# Substitutions in a minibinder against LAMTOR3-B

The target is Ragulator complex protein LAMTOR3-B from Glomeromycetes.

Target sequence: MGEELQTYFNKLLTRIDGLKAVTVTDGDGVILIKSVSNDVSPRVLEPALSTTFSVVSDQASKLGLKKNKSIVSLFGLFQIVQFNHTPLITTLVADSGSNTGVLLDLGNELKEVTDIIASALSERQVIV

Starting binder sequence: SDLERWIRLAAGMIYEAEDDLTPENIEIVDPRVRYDPKTNSLTITLTVIKDGIESDMTFNFPFD

A model of the two together, with the target as the first chain:
Amino acid sequence: MGEELQTYFNKLLTRIDGLKAVTVTDGDGVILIKSVSNDVSPRVLEPALSTTFSVVSDQASKLGLKKNKSIVSLFGLFQIVQFNHTPLITTLVADSGSNTGVLLDLGNELKEVTDIIASALSERQVIV
Amino acid sequence: SDLERWIRLAAGMIYEAEDDLTPENIEIVDPRVRYDPKTNSLTITLTVIKDGIESDMTFNFPFD
């Protein structure tokens, strides 16, 4: 499970053009799984990136536009796409030239994976 | 605000990667907000100033 899961995340960096980092954290920003290339700032691993996203997404959801599920941040050299994969947070860091639509679609694929991680964390498996 | 804090963290990561500088050297100005009813999304654009160099940051918030 863990090695297969890590291999899946590592392969995302080669499969998705321009993708430089993928992290999955809990609501406190604790890293549960990561794949990070050598040429991205280690600050992508800081808990504050996830905890602040969670607060901002919650505030955005109070605007009367329905629920905010993701935020796309476009910068000069990078883009960051974060997803509410409640109870987890998934963060993608990619080159600014990467296809944002592909990154958003990846979030849908990753939801199935993060649900598995979340179930394992809750220890909801009962041995009868 | 929490949005401003998140923006400063994100901007700091970008500038740190390029120049190995800290995020407190960054000034954020001129916020502009647009709503797109076709996609049900908000876009916030603002100008980041670092060492006199301006660049734009754009944040897109899609909603259900």
């Amino acid at each position: 499970m863990g090695e297969e899961l890590q291999t899946y995340f590592n392969k995302l960096l080669t499969r998705i053009d321009g993708l430089k980092a993928v992290t999955v954290t809990d609501g406190d920003g604790v890293i549960l799984i990561k794949s990070v290339s050598n040429d991205v700032s280690p600050r992508v691993l800081e808990p504050a990136l996830s905890t602040t996203f969670s607060v901002v997404s919650d505030q955005a959801s109070k605007l009367g536009l329905k629920k905010n599920k993701s935020i796309v941040s476009l910068f000069g050299l990078f883009q960051i796409v974060q997803f509410n994969h409640t109870p987890l947070i998934t963060t993608l860091v990619a080159d600014s030239g990467s296809n944002t639509g592909v990154l958003l679609d990846l979030g849908n694929e990753l939801k199935e994976v993060t649900d598995i991680i979340a179930s394992a964390l809750s220890e909801r498996q009962v041995i009868v | 605000s929490d949005l401003e804090r998140w923006i400063r963290l994100a901007a700091g990561m970008i500038y740190e990667a390029e120049d190995d500088l800290t995020p407190e050297n960054i000034e954020i100005v001129d916020p502009r907000v647009r709503y797109d009813p076709k996609t049900n999304s908000l876009t916030i654009t603002l100008t980041v100033i670092k060492d006199g160099i301006e660049s734009d940051m754009t944040f897109n918030f899609p909603f259900d």

Every structure and every effect on binding reported here rests on computation, not on experiment.

## Binder strand 4 and the target loop around L65

The first mutant is F59M+F63Y. In the starting design, which serves as the baseline, binder F59 rests on target S73 and F75, and binder F63 lies against target A60 and loop residues L65 to N68. The pair is predicted to render the binder less potent at binding. No reliable pose emerges, so contacts cannot explain the loss.

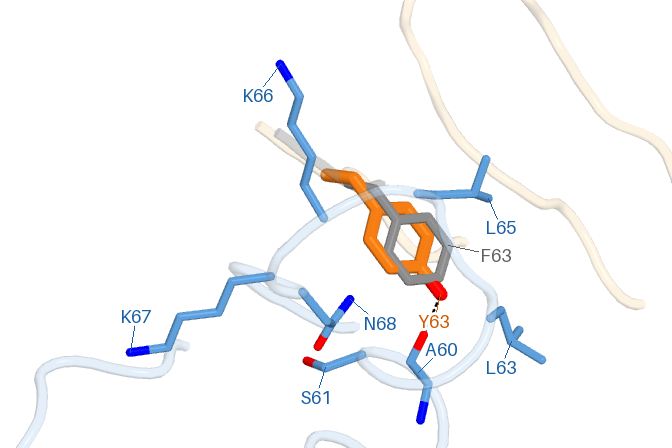
F63Y beside target A60 and L65 to N68, with the old side chain in gray, the new one in orange and target residues in blue. Only one of the repeated predictions is pictured each time, with dashes for its possible hydrogen bonds; the text goes by what most predictions agree on, which may be fewer bonds.

Y35L+F63I replaces two aromatic binder residues, on strands 2 and 4, that both touch target L65. It is a computed loss for binding. The complex is too uncertain to inspect, although smaller aliphatic side chains might cover L65 less well than the rings do.

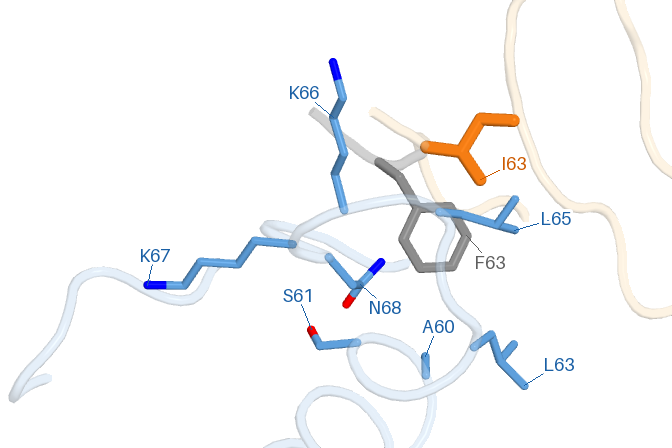
F63I near target A60 and L65 to N68, with the mutant laid onto the earlier pose.

F63Y+D64Q alters F63 together with the binder's terminal aspartate, which touches target K66, shares a backbone hydrogen bond with K67 and forms a salt bridge with K69. By the model's reckoning, this mutant is a much weaker binder than the baseline. Its placement is unresolved, and the added hydroxyl cannot be weighed against the lost charge.

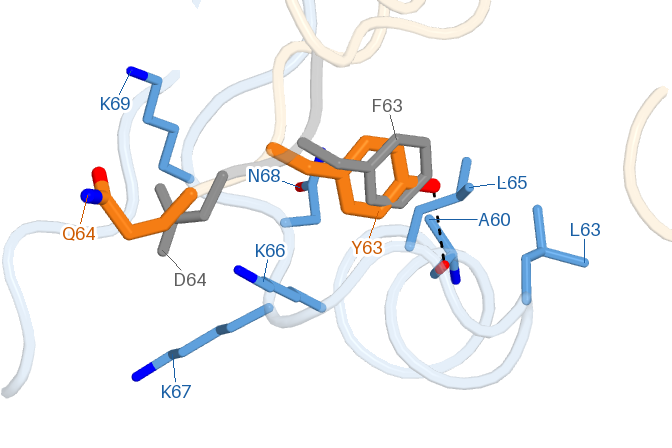
F63Y+D64Q with target A60, L63 and L65 to K69.

N40E+D64S changes the same aspartate along with binder N40, a strand 3 residue that hydrogen-bonds to the backbone of target L65. The mutant is predicted to be a far worse binder. There is again no dependable pose. A glutamate side chain cannot donate a hydrogen bond as asparagine can, which may contribute.

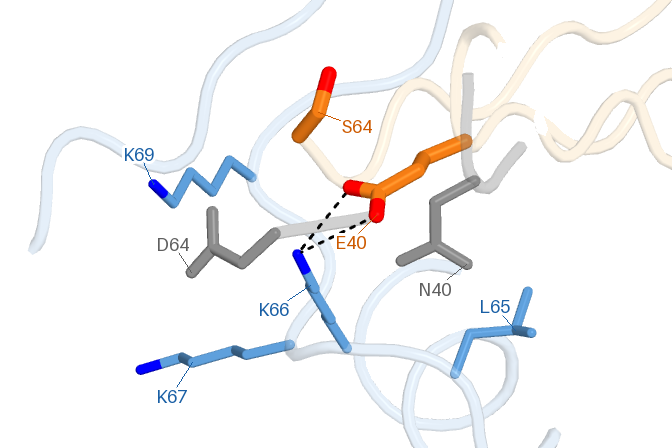
N40E+D64S with target L65, K66, K67 and K69.

P23W+D64Y replaces the salt-bridging aspartate and a binder loop proline that has no lasting target contact. In the model, the binder appears to bind about as tightly as before, and the starting design remains the baseline. W23 finds no steady partner, while Y64 keeps the backbone bond to target K67 and leans on K67 and K69. The salt bridge therefore seems dispensable.

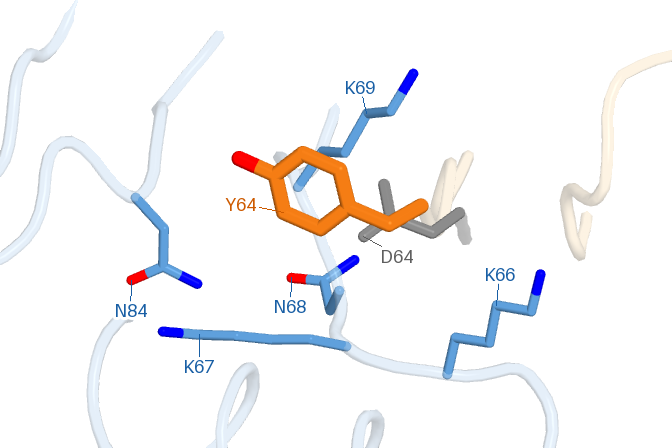
D64Y beside target K66 to K69 and N84.

M57L+F63R changes a strand 4 methionine that touches target F75 and the phenylalanine beside the target's L65 loop. It is expected to lower binding potency. No trustworthy pose is available, but arginine would plausibly be ill suited to a site that combines nonpolar side chains with neighbouring lysines.

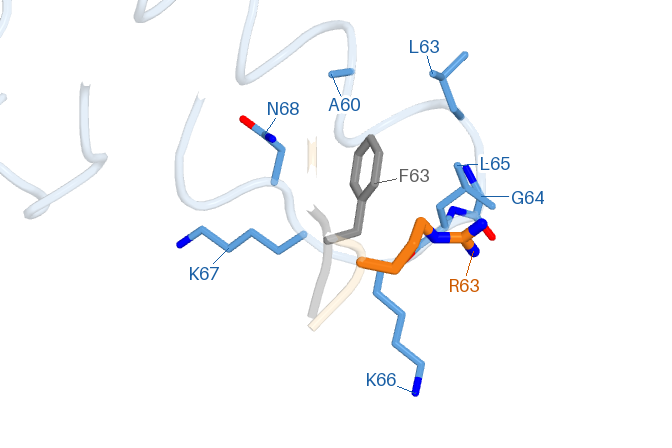
F63R near target A60 and L63 to N68, with the mutant laid onto the earlier pose.

P62I acts alone on a strand 4 proline that touches target S70 and hydrogen-bonds through its backbone to N68. It is a predicted gain for binding and becomes the baseline. I62 keeps the N68 bond, adds backbone bonds with target K69 and S70, and reaches target L104. Proline lacks an amide hydrogen and constrains the backbone, so its replacement probably lets the two strands pair further. The gain comes even though binder F63 leaves target K66 and binder D64 loses its salt bridge.

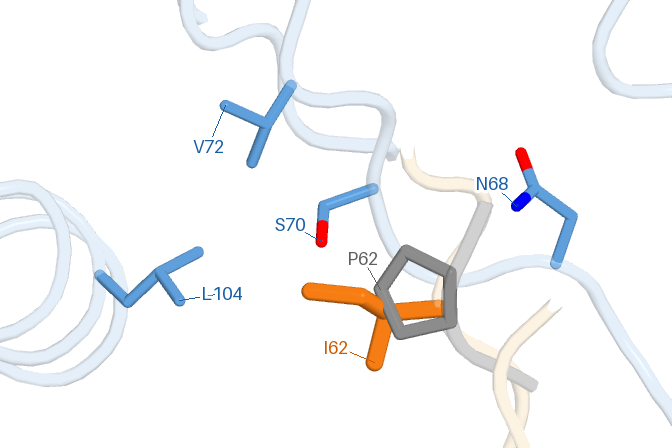
P62I with target N68, S70, V72 and L104.

## The strand pairing along target V72 to F75

M57R+N60I changes the methionine against target F75 and an asparagine whose backbone pairs with target V72. By the model's reckoning, the mutant is a far stronger binder, and both substitutions join P62I in the baseline. R57 still touches F75, while I60 retains the backbone bond and now also nestles against V72. Isoleucine favors strand geometry and suits a valine neighbour, though neither substitution can be credited separately. The pose also shifts: on helix 1, binder W6 moves from target T52 and V56 to A60 and L63, and binder L9 meets V56.

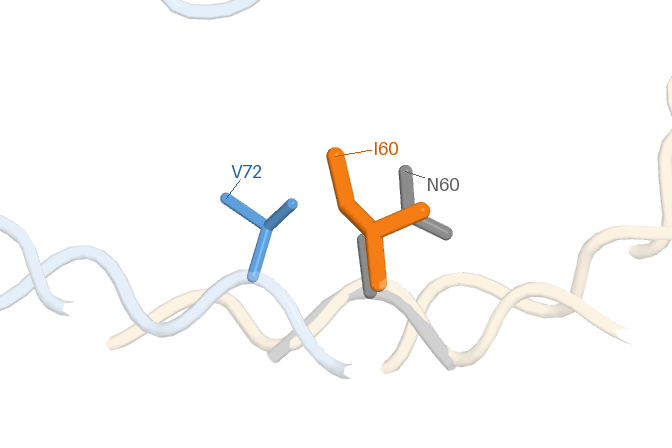
N60I beside target V72.

R57W places an indole where the new arginine meets target F75. The mutant is computed to be a much worse binder than the baseline. W57 still touches F75, but the pose shifts, returning binder W6 to target T52, F53 and V56 and parting binder L9 from V56. The rigid ring may be hard to accommodate in the arrangement that a flexible arginine permits.

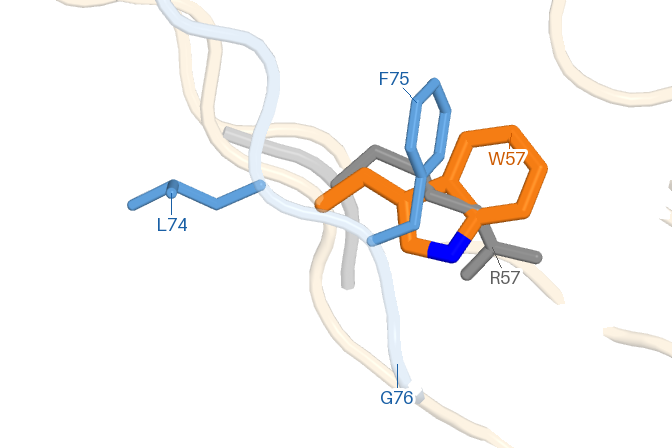
R57W with target L74, F75 and G76.

Y15D+T58I combines a helix 1 tyrosine that grazes target R43 with a strand 4 threonine that contacts target L74 and pairs with its backbone. The modelled binder appears to bind far less tightly. I58 preserves both L74 interactions, and D15 has no steady contact. The pose moves, however, drawing binder W6 off target A60 and L63 and binder L9 off V56, so the cost may lie in the seating of the helix.

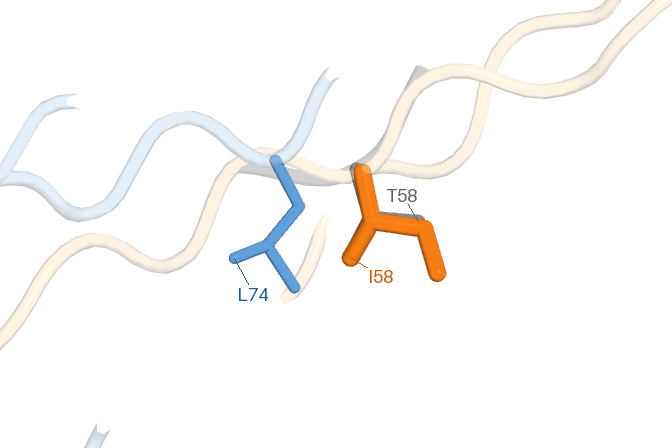
T58I beside target L74.

## Binder helix 1 and the surface around target R43 and F75

Y15A tests the binder tyrosine alone, shortening a side chain that only brushes target R43. It is predicted to leave the binder less potent at binding. A15 remains marginal to the interface, but binder E16 loses its contacts with target A48 and L49, while binder D19 gains a salt bridge with R43. The tyrosine may act indirectly, by supporting this end of the helix.

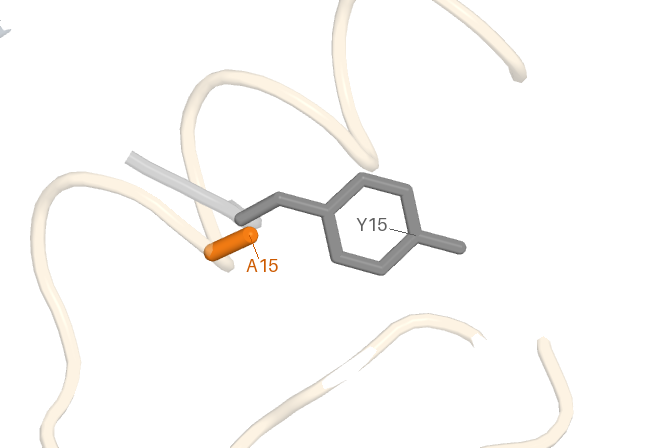
Y15A, with no target residue close enough to be drawn.

L9F+E16D alters two well-connected helix positions. Binder L9 lies against target V56, Q59 and A60, while binder E16 forms a salt bridge with target R43, hydrogen-bonds to the L49 backbone and touches A48 and T52. The pair is a large predicted loss for binding. F9 has no steady contact, and D16 scarcely reaches R43. Phenylalanine may be too bulky, aspartate too short, or both.

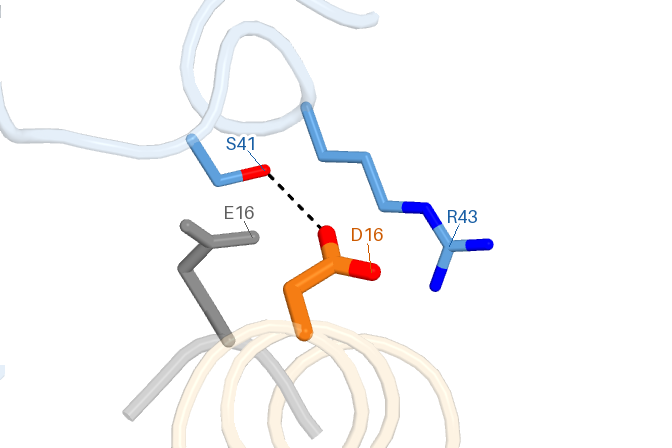
E16D near target S41 and R43, with the earlier binder laid onto the new pose.

D19Q+R57H replaces a binder loop aspartate beside target R43 and the arginine on target F75. The model rates this mutant a far weaker binder than the baseline. Q19 loses R43, whereas H57 stays on F75. In a shifted pose, binder L3 takes over target A60 and L63 from binder W6. The displacement of W6 recalls R57W and suggests that a ring fits poorly at position 57, although the lost charge at 19 may also matter.

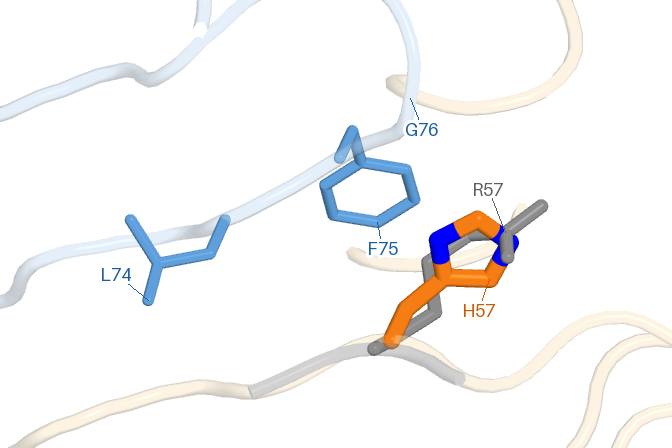
R57H with target L74, F75 and G76.

A17Y enlarges a helix 1 alanine that touches target F75. The mutant is predicted to be about as good a binder as the baseline and is not retained. Y17 reaches target L49, T52 and I80 as well as F75, and makes hydrogen bonds with R43, L49 and Q82. Meanwhile binder E16 loses its A48 contact and its bond to L49, so the tyrosine may largely trade one set of interactions for another.

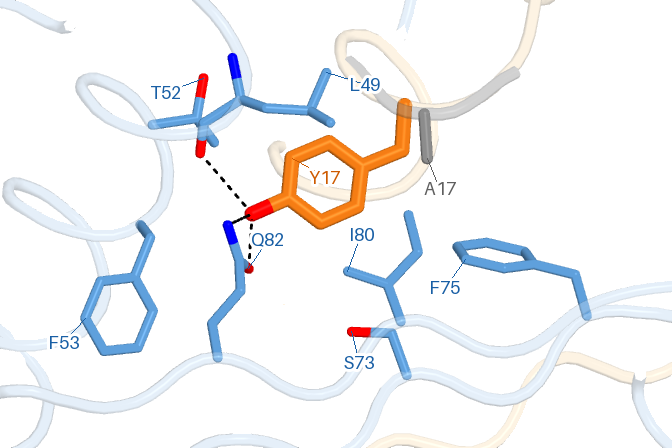
A17Y among target L49, T52, F75, I80 and Q82.

R57G+D64Q removes the side chain lying on target F75 and changes the terminal aspartate, which touches target K69 and bonds to the K67 backbone. With this pair, the binder is expected to bind much less tightly. Q64 keeps both interactions, but G57 loses F75 and only skims target L74, and binder W6 and L9 give up some of their contacts. Glycine's missing side chain and low strand propensity are plausible causes, though its effect is not isolated.

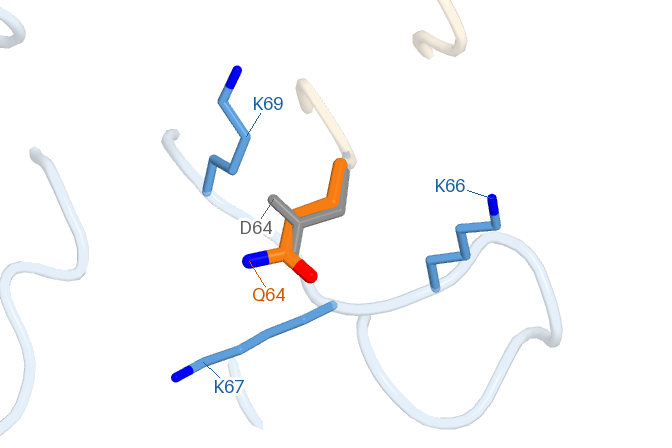
D64Q beside target K66, K67 and K69.

## The target helix around Q59 and the interface margins

R5T+W6L changes adjacent residues early in helix 1, where binder R5 touches target L63 and binder W6 touches A60 and L63. The pair is predicted to make the binder more potent at binding and enters the baseline. T5 and L6 both meet target Q59, and L6 retains A60. Binder D2 also gains target Q59 and K62, and binder M13 gains T52. Smaller side chains probably allow the two helices to fit together more closely.

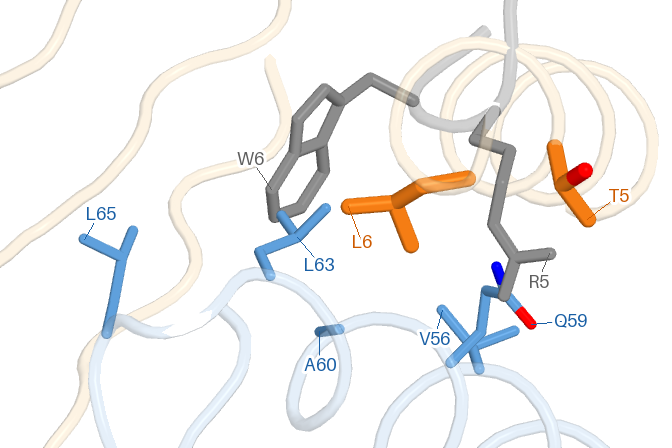
R5T+W6L with target V56, Q59, A60, L63 and L65.

S55T adds a methyl group to a strand 4 serine with no persistent target contact. It is computed to be essentially binding-neutral, and the baseline stands. T55 likewise makes no steady contact, which probably accounts for the indifference.

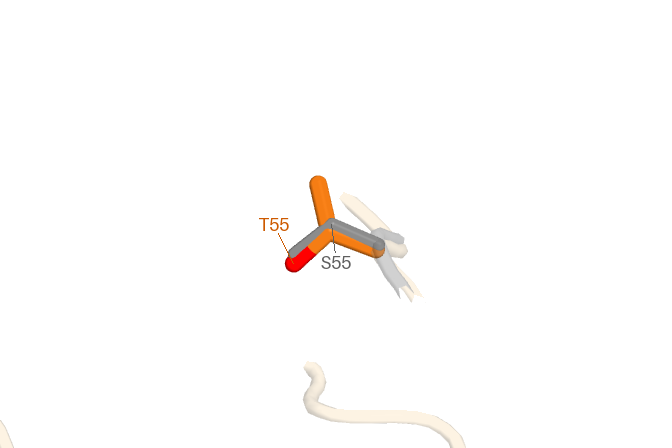
S55T, with no target residue near enough to be shown.

T5R+N40H restores arginine where binder T5 meets target Q59 and replaces the asparagine bonded to the target's L65 backbone. By the model's reckoning, the mutant is about as good a binder as the baseline, and it is not carried forward. R5 touches Q59 and H40 has no steady contact, while binder L42 gains target L65. The tolerance of arginine hints that W6L matters more than R5T in their joint gain, although N40H clouds the comparison.

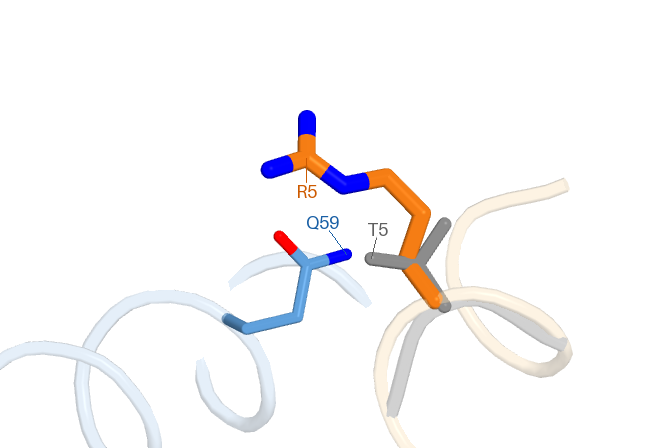
T5R beside target Q59.

## What the target asks of a binder

The best design carries R5T+W6L+M57R+N60I+P62I. It is predicted to bind far better than the starting design, with a confidently modelled interface.

Final binder sequence: SDLETLIRLAAGMIYEAEDDLTPENIEIVDPRVRYDPKTNSLTITLTVIKDGIESDRTFIFIFD

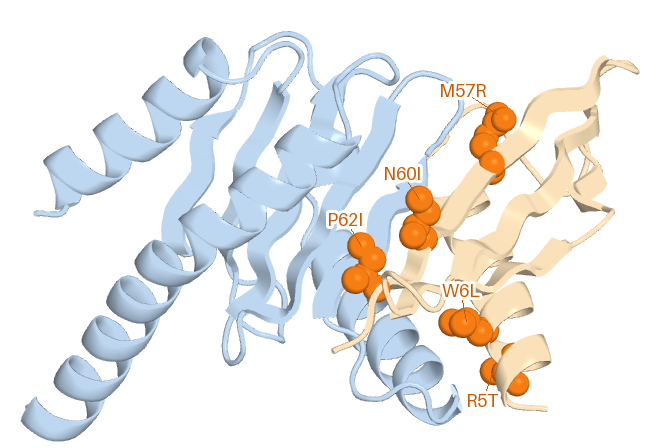
The final complex, with the target in pale blue, the binder in pale orange and side chains that differ from the start as orange spheres.

The predictions favor a binder whose strand 4 pairs with the target backbone from K67 to L74. Isoleucine outperforms proline at binder position 62, and I60 together with R57 gives the largest computed gain. Binder F59, F61 and F63 supply aromatic contacts from target F75 to L65. F63 is best kept, since every mutant replacing it fares worse, albeit always with a second substitution. At binder position 57, the long, flexible arginine is preferred to tryptophan, and probably to histidine and glycine.

On helix 1, the predictions favor moderate bulk against the target helix: T5 with L6 near target Q59, and L9 and M13 on target V56. Acidic binder residues E16 and D19 face target R43. Enlarging L9 while shortening E16 is best avoided, as is trimming Y15 despite its slight contact. Binder positions 17, 23, 40, 55 and 64 each tolerate at least one substitution without predicted gain. Overall, the predictions reward extended strand pairing and a well-seated helix more than added side-chain bulk.